The starting design was a nanobody modelled against a phosphatidylglycerol/phosphatidylinositol transfer protein from Funneliformis. No binding was measured; all structures and effects here came from a prediction model.

Target: MGTVYTYGSIIPPTKLQVTFSPEVPVAGQMDEVTISGKFTKDITENTELVVAFIDSNGAALADPTKLPACTGSGCSIKAGEQYTQTVEIQAPDSIPHSTDIFIVMGNSKTDVIGCAYVKL

Starting nanobody: QVKLQQSGGGLVQPGGSLRLSCAASESSGFVLFMGWYRQAPGNQRELVATIFSNGDIRYADSVKGRFTISRDNAKNTVYLQMNNLEPGDTAVYYCNLFSLGDDLDLRHYWGQGTQVTVSS

The predicted pose of the binder on its target:
Amino acid sequence: MGTVYTYGSIIPPTKLQVTFSPEVPVAGQMDEVTISGKFTKDITENTELVVAFIDSNGAALADPTKLPACTGSGCSIKAGEQYTQTVEIQAPDSIPHSTDIFIVMGNSKTDVIGCAYVKL
Amino acid sequence: QVKLQQSGGGLVQPGGSLRLSCAASESSGFVLFMGWYRQAPGNQRELVATIFSNGDIRYADSVKGRFTISRDNAKNTVYLQMNNLEPGDTAVYYCNLFSLGDDLDLRHYWGQGTQVTVSS
């Protein structure tokens, strides 16, 4: 086996730093998610966060949540600047053991700024 | 839209080996994971193996040590090497890709399915 390559020819984005409050999301309740990091691309009012809860079989436990990554008119965080945002998400009504949480920040399907994969 | 083309499969005796292939005909967006699922008649689809965008690999307990998932990004192809096959491995095997879509939603894309039959 040679060099490991990323799928889909997309250069892997920077890892998001992610924390939850409560630290373990509670089924059916709102959870505060803090997302942070320094990225190589600008974050603007058009940039979105996508959050998905995925069970151990790969099935989505609810429709993914989409939220603005940067709120307020004319919001802009330049490449290289510290980004920190706290958002609220609705946890699925059921969160089985070994659920994964995917968080993606991007401008389009081919313009992804950062991502995180969090195992519960 | 991403199209997944599967190949491989067939009839094999217990203890035999098969290699499945799944090629993406085009890249559409950021890929969170790609993997293999299987479905035997009368059963629900179950996860077999997943390879995540960061390189992490996950196997179902029933195939661990016997099956190996790998990828070749130059060919946009994921493979499943299946060794020491058992009659319980008989199923239709589906390639799966989980990625961003056009509206920044997260979607599963599925291959057409490949029959694997383990029988003496």

Numbering runs sequentially along each chain, without an antibody scheme. In CDR1, Phe30 lay against target Pro13, Val112 and Cys115, while Leu32 and Phe33 covered a hydrophobic strand surface made of target Ile54, Phe102 and Val104. CDR2 faced target Asp100 and Tyr117, and CDR3 stretched from target Lys109 across Val50 to Lys66. Framework Tyr37 met the target loop at Asn57. This design was the first baseline.

Trial 1 combined G29Q and F33I in CDR1 with D102Y in CDR3. Gly29 had grazed target Lys109 and Thr110, Phe33 had rested on target Ile54 and Phe102, and Asp102 had formed a salt bridge with target Lys109. The set was predicted to be strongly affinity-reducing. No reliable binding mode emerged. Losing an aromatic contact and a charge pair together may have been responsible, though no change was isolated.

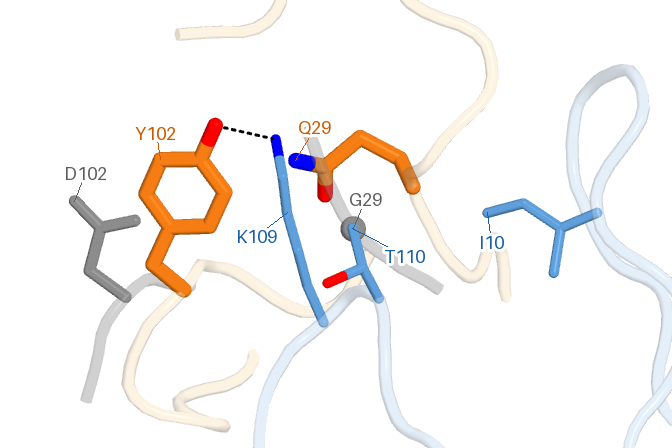
G29Q and D102Y near target Ile10, Lys109 and Thr110, with old side chains gray, new ones orange and target residues blue. Only one of the repeated predictions is pictured each time, with dashes for its possible hydrogen bonds; some don't hold up in repeat predictions, and the text doesn't count them.

Trial 2 made S53G in CDR2, where the serine had no consistent target contact. The sequence containing it was predicted to bind more tightly and became the baseline. Gly53 only brushed target Thr3, which hardly explained the gain. Glycine's backbone freedom may have helped the loop settle.

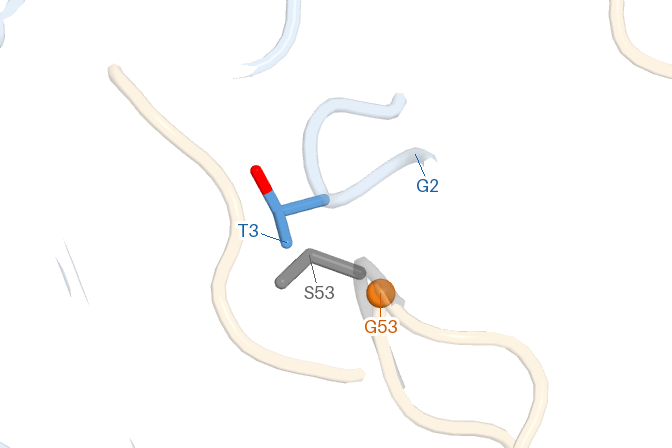
S53G beside target Gly2 and Thr3.

Trial 3 introduced G53T and N54K in CDR2 and H108R in CDR3. Gly53 and Asn54 had skimmed the target near Thr3, and His108 had hydrogen-bonded to the backbone of target Gly58. These changes likely made a much looser binder than the baseline. The pose moved: Thr53 bonded through its backbone to target Tyr7, Lys54 reached the backbone of target Pro13, and Arg108 that of target Asn57 and Gly58. Binder Leu106 lost target Val50, so the new hydrogen bonds may have come at the expense of hydrophobic fit.

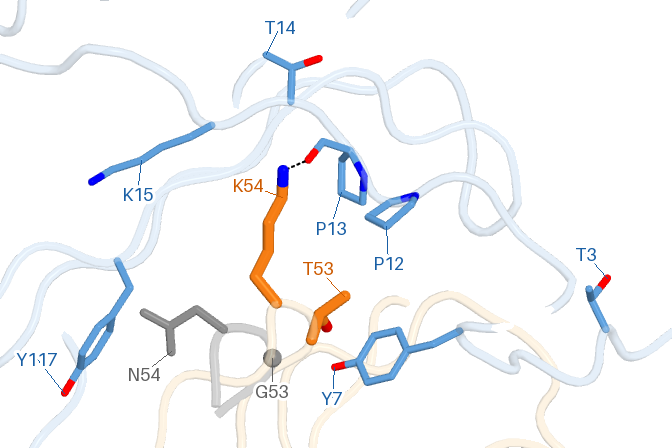
N54K and G53T with target Thr3, Tyr7, Pro13 and Tyr117.

Trial 4 tested L106V in CDR3, where the leucine had leaned on target Val50. Put simply, the model expected this binder to stick far less tightly. Val106 left Val50 and only grazed target Ala52 and Pro64. Binder Leu100 and Leu104 picked up target Val104 and Gly106, respectively, while framework Leu47 lost target Asn57. The shorter, β-branched valine probably lacked the reach to cover this nonpolar patch.

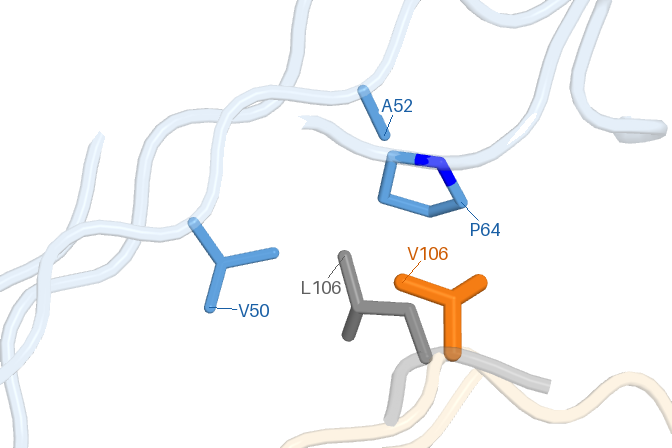
L106V with target Val50, Ala52 and Pro64.

Trial 5 joined F52Y in CDR2 with G101V and L104M in CDR3. Phe52 had sat on target Phe102 and Tyr117, Gly101 had brushed target Lys109, and Leu104 had contacted target Glu48, Asn107 and Ser108. The combination was predicted to enhance affinity, and all three changes entered the baseline. Tyr52 kept the aromatic contacts and added a hydrogen bond to target Asp100. Met104 lay across target Glu48, Val50, Gly106 and Ser108, while Val101 stayed peripheral. The added hydroxyl and the flexible methionine were both plausible contributors, but their shares were unknown.

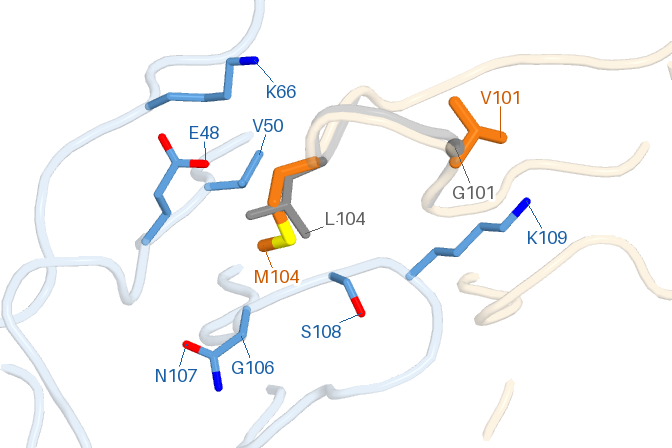
L104M and G101V with target Glu48, Val50, Gly106, Ser108 and Lys109.

Trial 6 made F30W, Y52K, N54Y and F98P, spanning all three CDRs. Phe30 had contacted target Pro13, Val112 and Cys115, Tyr52 had engaged target Asp100, Phe102 and Tyr117, Asn54 had grazed that Tyr117, and Phe98 had touched target Ile54. This sequence was predicted to bind far more loosely, and the model could not place it with confidence. Two aromatic rings were gone, and proline may have distorted the base of CDR3.

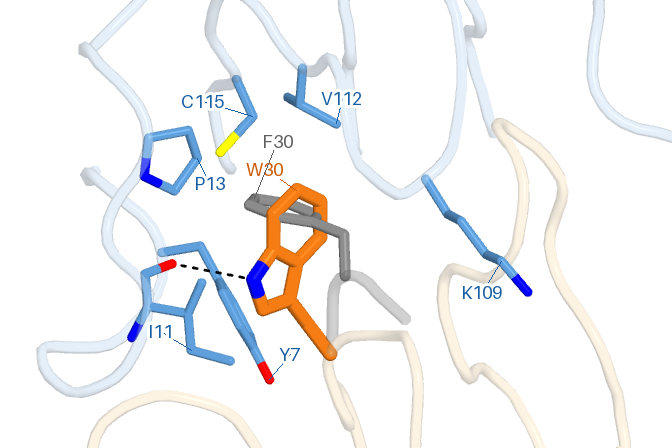
F30W among target Pro13, Val112 and Cys115.

Trial 7 altered consecutive CDR3 residues with M104A, D105Y and L106I. Met104 had covered the target surface around Glu48 and Val50, Asp105 had paired with target Lys66, and Leu106 had rested on target Val50 and Pro64. The result was likely a much looser binder, with no dependable pose. Alanine's small size, the lost charge and isoleucine's different branching could each have undermined this segment.

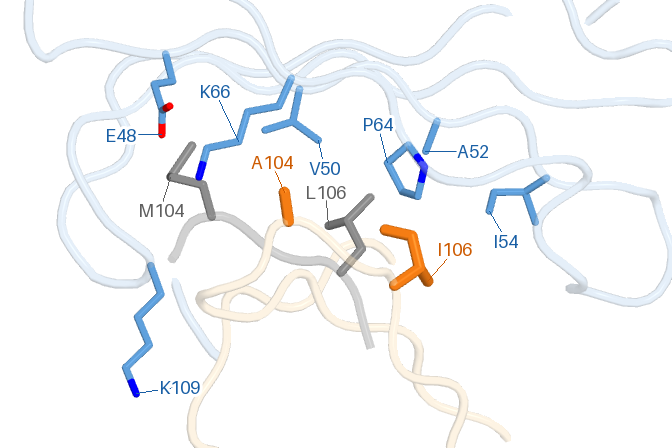
M104A and L106I with target Glu48, Val50, Pro64 and Lys66.

Trial 8 tested N54D in CDR2, where the asparagine had only grazed target Tyr117. In the model, the binder stuck about as tightly as before, and the change was not kept. Asp54 lay against that tyrosine and hydrogen-bonded to it, and binder Asp56 gained a salt bridge with target Lys119. The cost of stripping water from charged groups may have offset these gains.

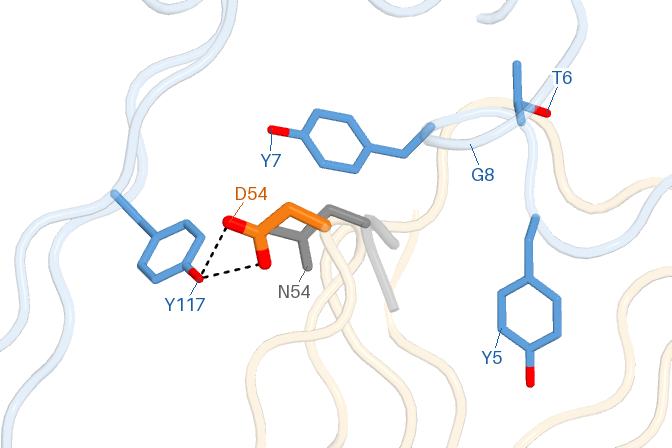
N54D with target Tyr5, Tyr7 and Tyr117.

Trial 9 combined R58W in CDR2 with V101W and M104T in CDR3. Arg58 had lain against the like-charged target Lys119, Val101 had skimmed target Lys109, and Met104 had spanned target Glu48, Val50, Gly106 and Ser108. The predicted effect was a large drop in affinity, and the placement became uncertain. Any relief of charge repulsion was perhaps outweighed by the bulky tryptophans or by threonine's short reach.

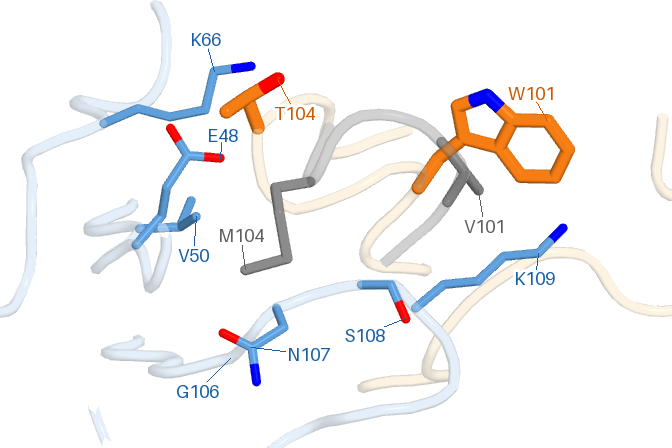
M104T and V101W, laid onto the earlier design's pose, with target Glu48, Val50, Ser108 and Lys109.

Trial 10 made L32G in CDR1 with L100Y and L106I in CDR3. These leucines had contacted, in turn, target Phe102 and Val104, target Lys109, and target Val50 and Pro64. The sequence was predicted to bind much more loosely and found no convincing pose. Gly32 would have left hydrophobic surface uncovered, although the other changes could also have contributed.

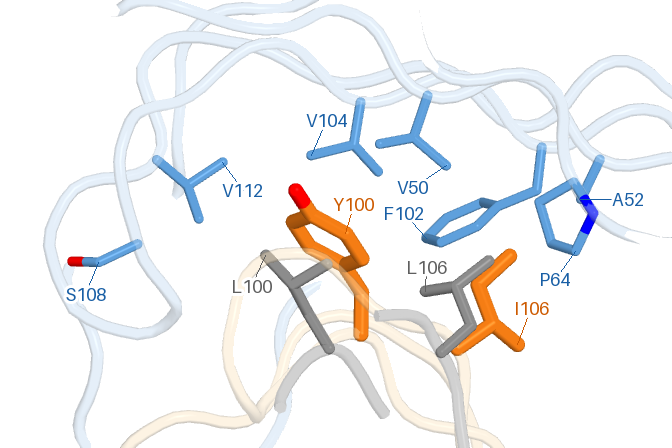
L100Y and L106I with target Val50, Pro64, Phe102 and Val104.

Trial 11 brought together N54D and D56E in CDR2 and D105N and H108I in CDR3. Asn54 had brushed target Tyr117 and Asp56 had hydrogen-bonded to it. Asp105 had formed a salt bridge with target Lys66, and His108 had bonded to the backbone of target Gly58. The changes likely made a far tighter binder, and all four joined the baseline.

Asp54 and Glu56 both hydrogen-bonded to target Tyr117, and the longer glutamate also paired with target Lys119. Asn105 held target Lys66 through a hydrogen bond, and Ile108 settled on target Ala59 and Ala60, a nonpolar surface suited to an aliphatic side chain. Framework Arg45 bonded to the backbone of target Asn57 as Tyr37 gave up its hydrogen bonds to that loop. Because N54D alone had been neutral, the gain presumably required at least one of the other changes.

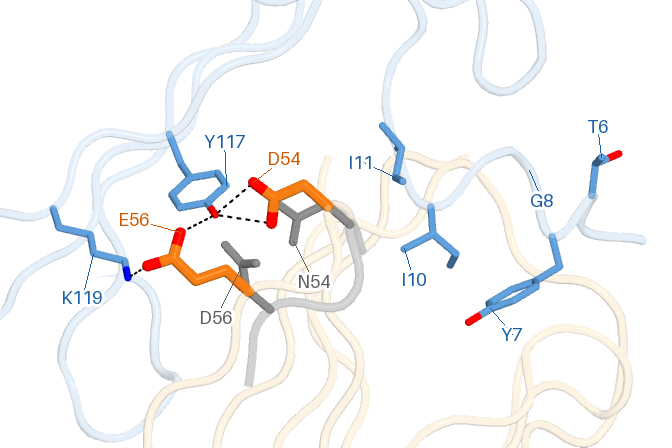
N54D and D56E with target Tyr7, Tyr117 and Lys119.

Trial 12 made G29S and L32V in CDR1 and D54P and E56S in CDR2. Gly29 had grazed target Thr6 and Lys109, Leu32 had covered target Phe102 and Val104, and both acids had bonded to target Tyr117, with Glu56 also pairing with Lys119. The model expected this binder to stick far less tightly. In a shifted pose, Val32 kept only target Phe102, Pro54 moved to target Pro12 and Pro13, and Ser56 had no steady partner. Binder Phe30 left target Val112 and Cys115. Weakening the hydrophobic and polar anchors together probably let the nanobody slide.

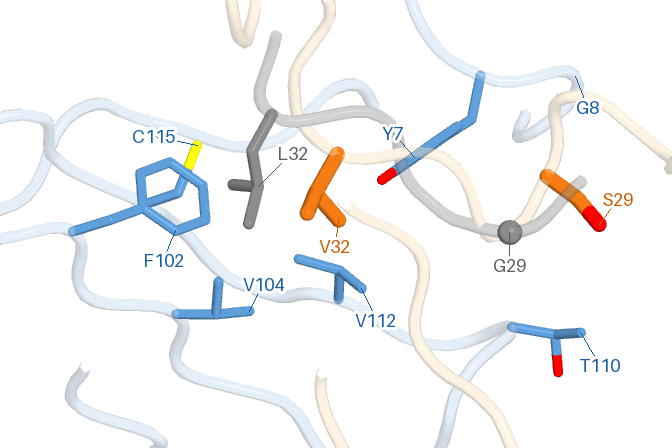
L32V and G29S with target Tyr7, Gly8, Phe102 and Val104.

Trial 13 combined S27D and S28R in CDR1 with N96R and F98Y in CDR3. Neither serine had a steady contact, Asn96 had bonded to the backbone of target Gly58, and Phe98 had rested on target Ile54 and Phe102. The set was computed to reduce affinity sharply. Asp27 and Arg28 made only glancing contacts, and Tyr98 lost target Phe102. Arg96 bonded to the backbone of target Asn57 and Gly58, while binder Tyr37 and Arg45 lost contacts there. The long arginine may have crowded them out.

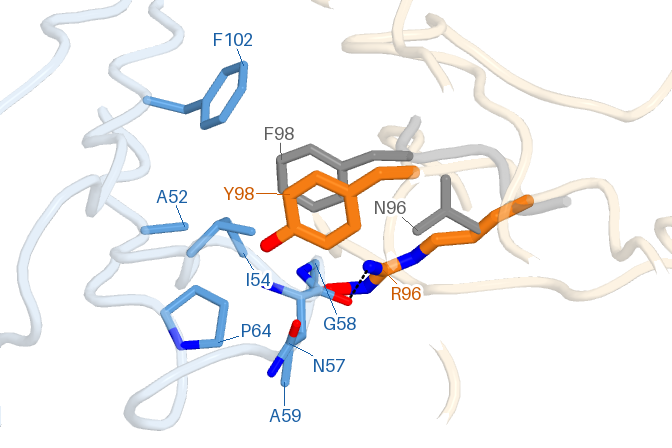
F98Y and N96R with target Ile54, Asn57, Gly58 and Phe102.

Trial 14 tested Y52M in CDR2, where the tyrosine had hydrogen-bonded to target Asp100 and touched target Phe102, Tyr117 and Lys119. The sequence was predicted to bind with essentially unchanged tightness and was not adopted. Met52 kept target Phe102 and Tyr117, but the hydrogen bond disappeared, as did binder Glu56's salt bridge. Covering the target's rings apparently mattered more here than either polar link.

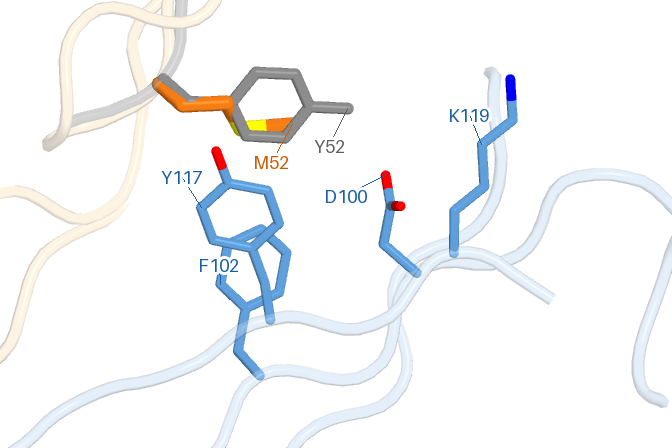
Y52M with target Asp100, Phe102, Tyr117 and Lys119.

Trial 15 made V101Q in CDR3, where the valine had just brushed target Lys109. The binder was likely neither tighter nor looser, and the baseline stood. Gln101 touched that lysine just as lightly, suggesting an exposed position open to either polar or nonpolar chemistry.

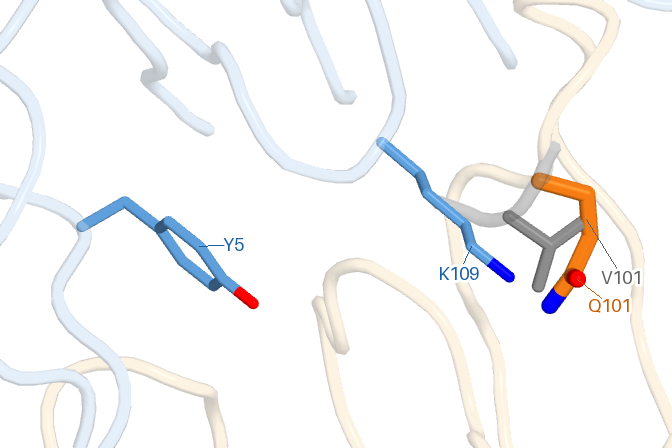
V101Q near target Tyr5 and Lys109.

Trial 16 tested F33M in CDR1, where the ring had lain on target Ile54 and Phe102. The modelled binder stuck about as well as before, so Phe33 stayed. Met33 retained only target Phe102, while binder Asp54 gained target Tyr5. A flexible hydrophobic chain seemed an adequate substitute for the ring.

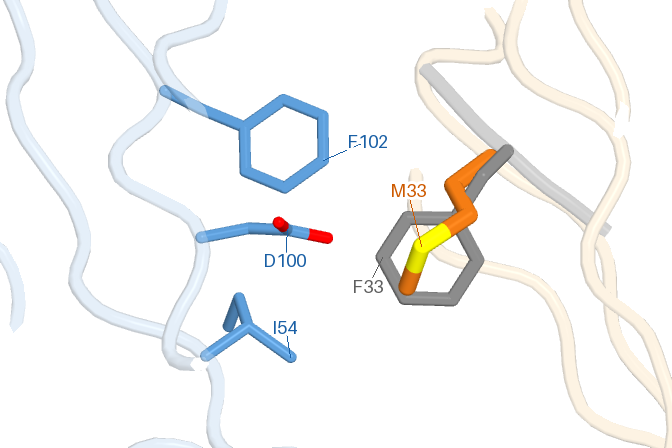
F33M with target Ile54, Asp100 and Phe102.

Trial 17 combined F33L in CDR1 with F98W, V101Y and M104E in CDR3. Both phenylalanines had covered target Ile54 and Phe102, Val101 had grazed target Lys109, and Met104 had lain along target Glu48, Val50 and Gly106 to Ser108. The prediction was a severe loss of affinity, with no trustworthy pose. Glu104 may have been repelled by target Glu48, or reshaping both phenylalanine positions may have spoiled the fit.

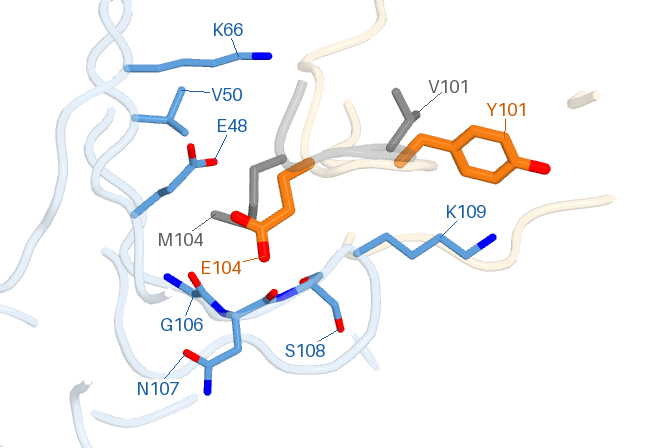
M104E and V101Y with target Glu48, Val50, Ser108 and Lys109.

The best design was the trial 11 baseline, carrying F52Y, S53G, N54D, D56E, G101V, L104M, D105N and H108I. It had a confidently modelled interface and was predicted to bind far more tightly than the start.

Final nanobody: QVKLQQSGGGLVQPGGSLRLSCAASESSGFVLFMGWYRQAPGNQRELVATIYGDGEIRYADSVKGRFTISRDNAKNTVYLQMNNLEPGDTAVYYCNLFSLVDDMNLRIYWGQGTQVTVSS

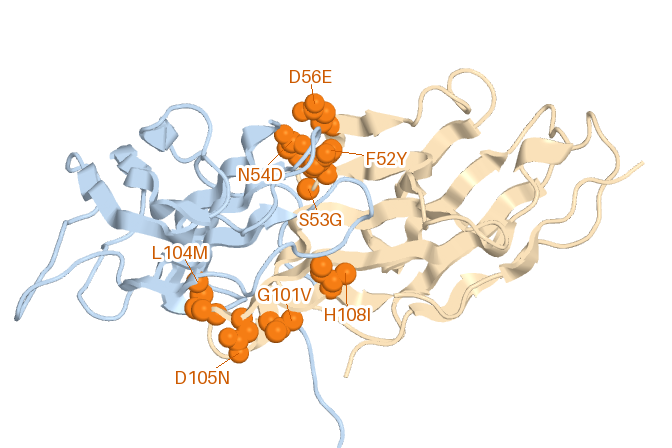
The final complex, with the target pale blue, the binder pale orange and side chains differing from the start as orange spheres.

Overall, the predictions favored hydrophobic coverage of the target's strands. Binder Leu32, Phe33, Tyr52 and Phe98 gathered around target Phe102, and methionine was tolerated at either 33 or 52. Binder Phe30 covered target Val112 and Cys115, while Met104 and Leu106 covered target Val50. The single changes argued most clearly for leucine's reach at binder 106 and glycine at 53.

Around this core, the favored design offered acids at binder 54 and 56 toward target Tyr117 and Lys119, Asp102 toward target Lys109, Asn105 toward target Lys66, and Ile108 against target Ala59 and Ala60. These were supported only as a set. The predictions disfavored shortening Leu106 and, on the weaker evidence of combined changes, shrinking Leu32, putting a small or acidic residue at binder 104, or pushing arginine from binder 96 or 108 into the target's Asn57–Gly58 loop.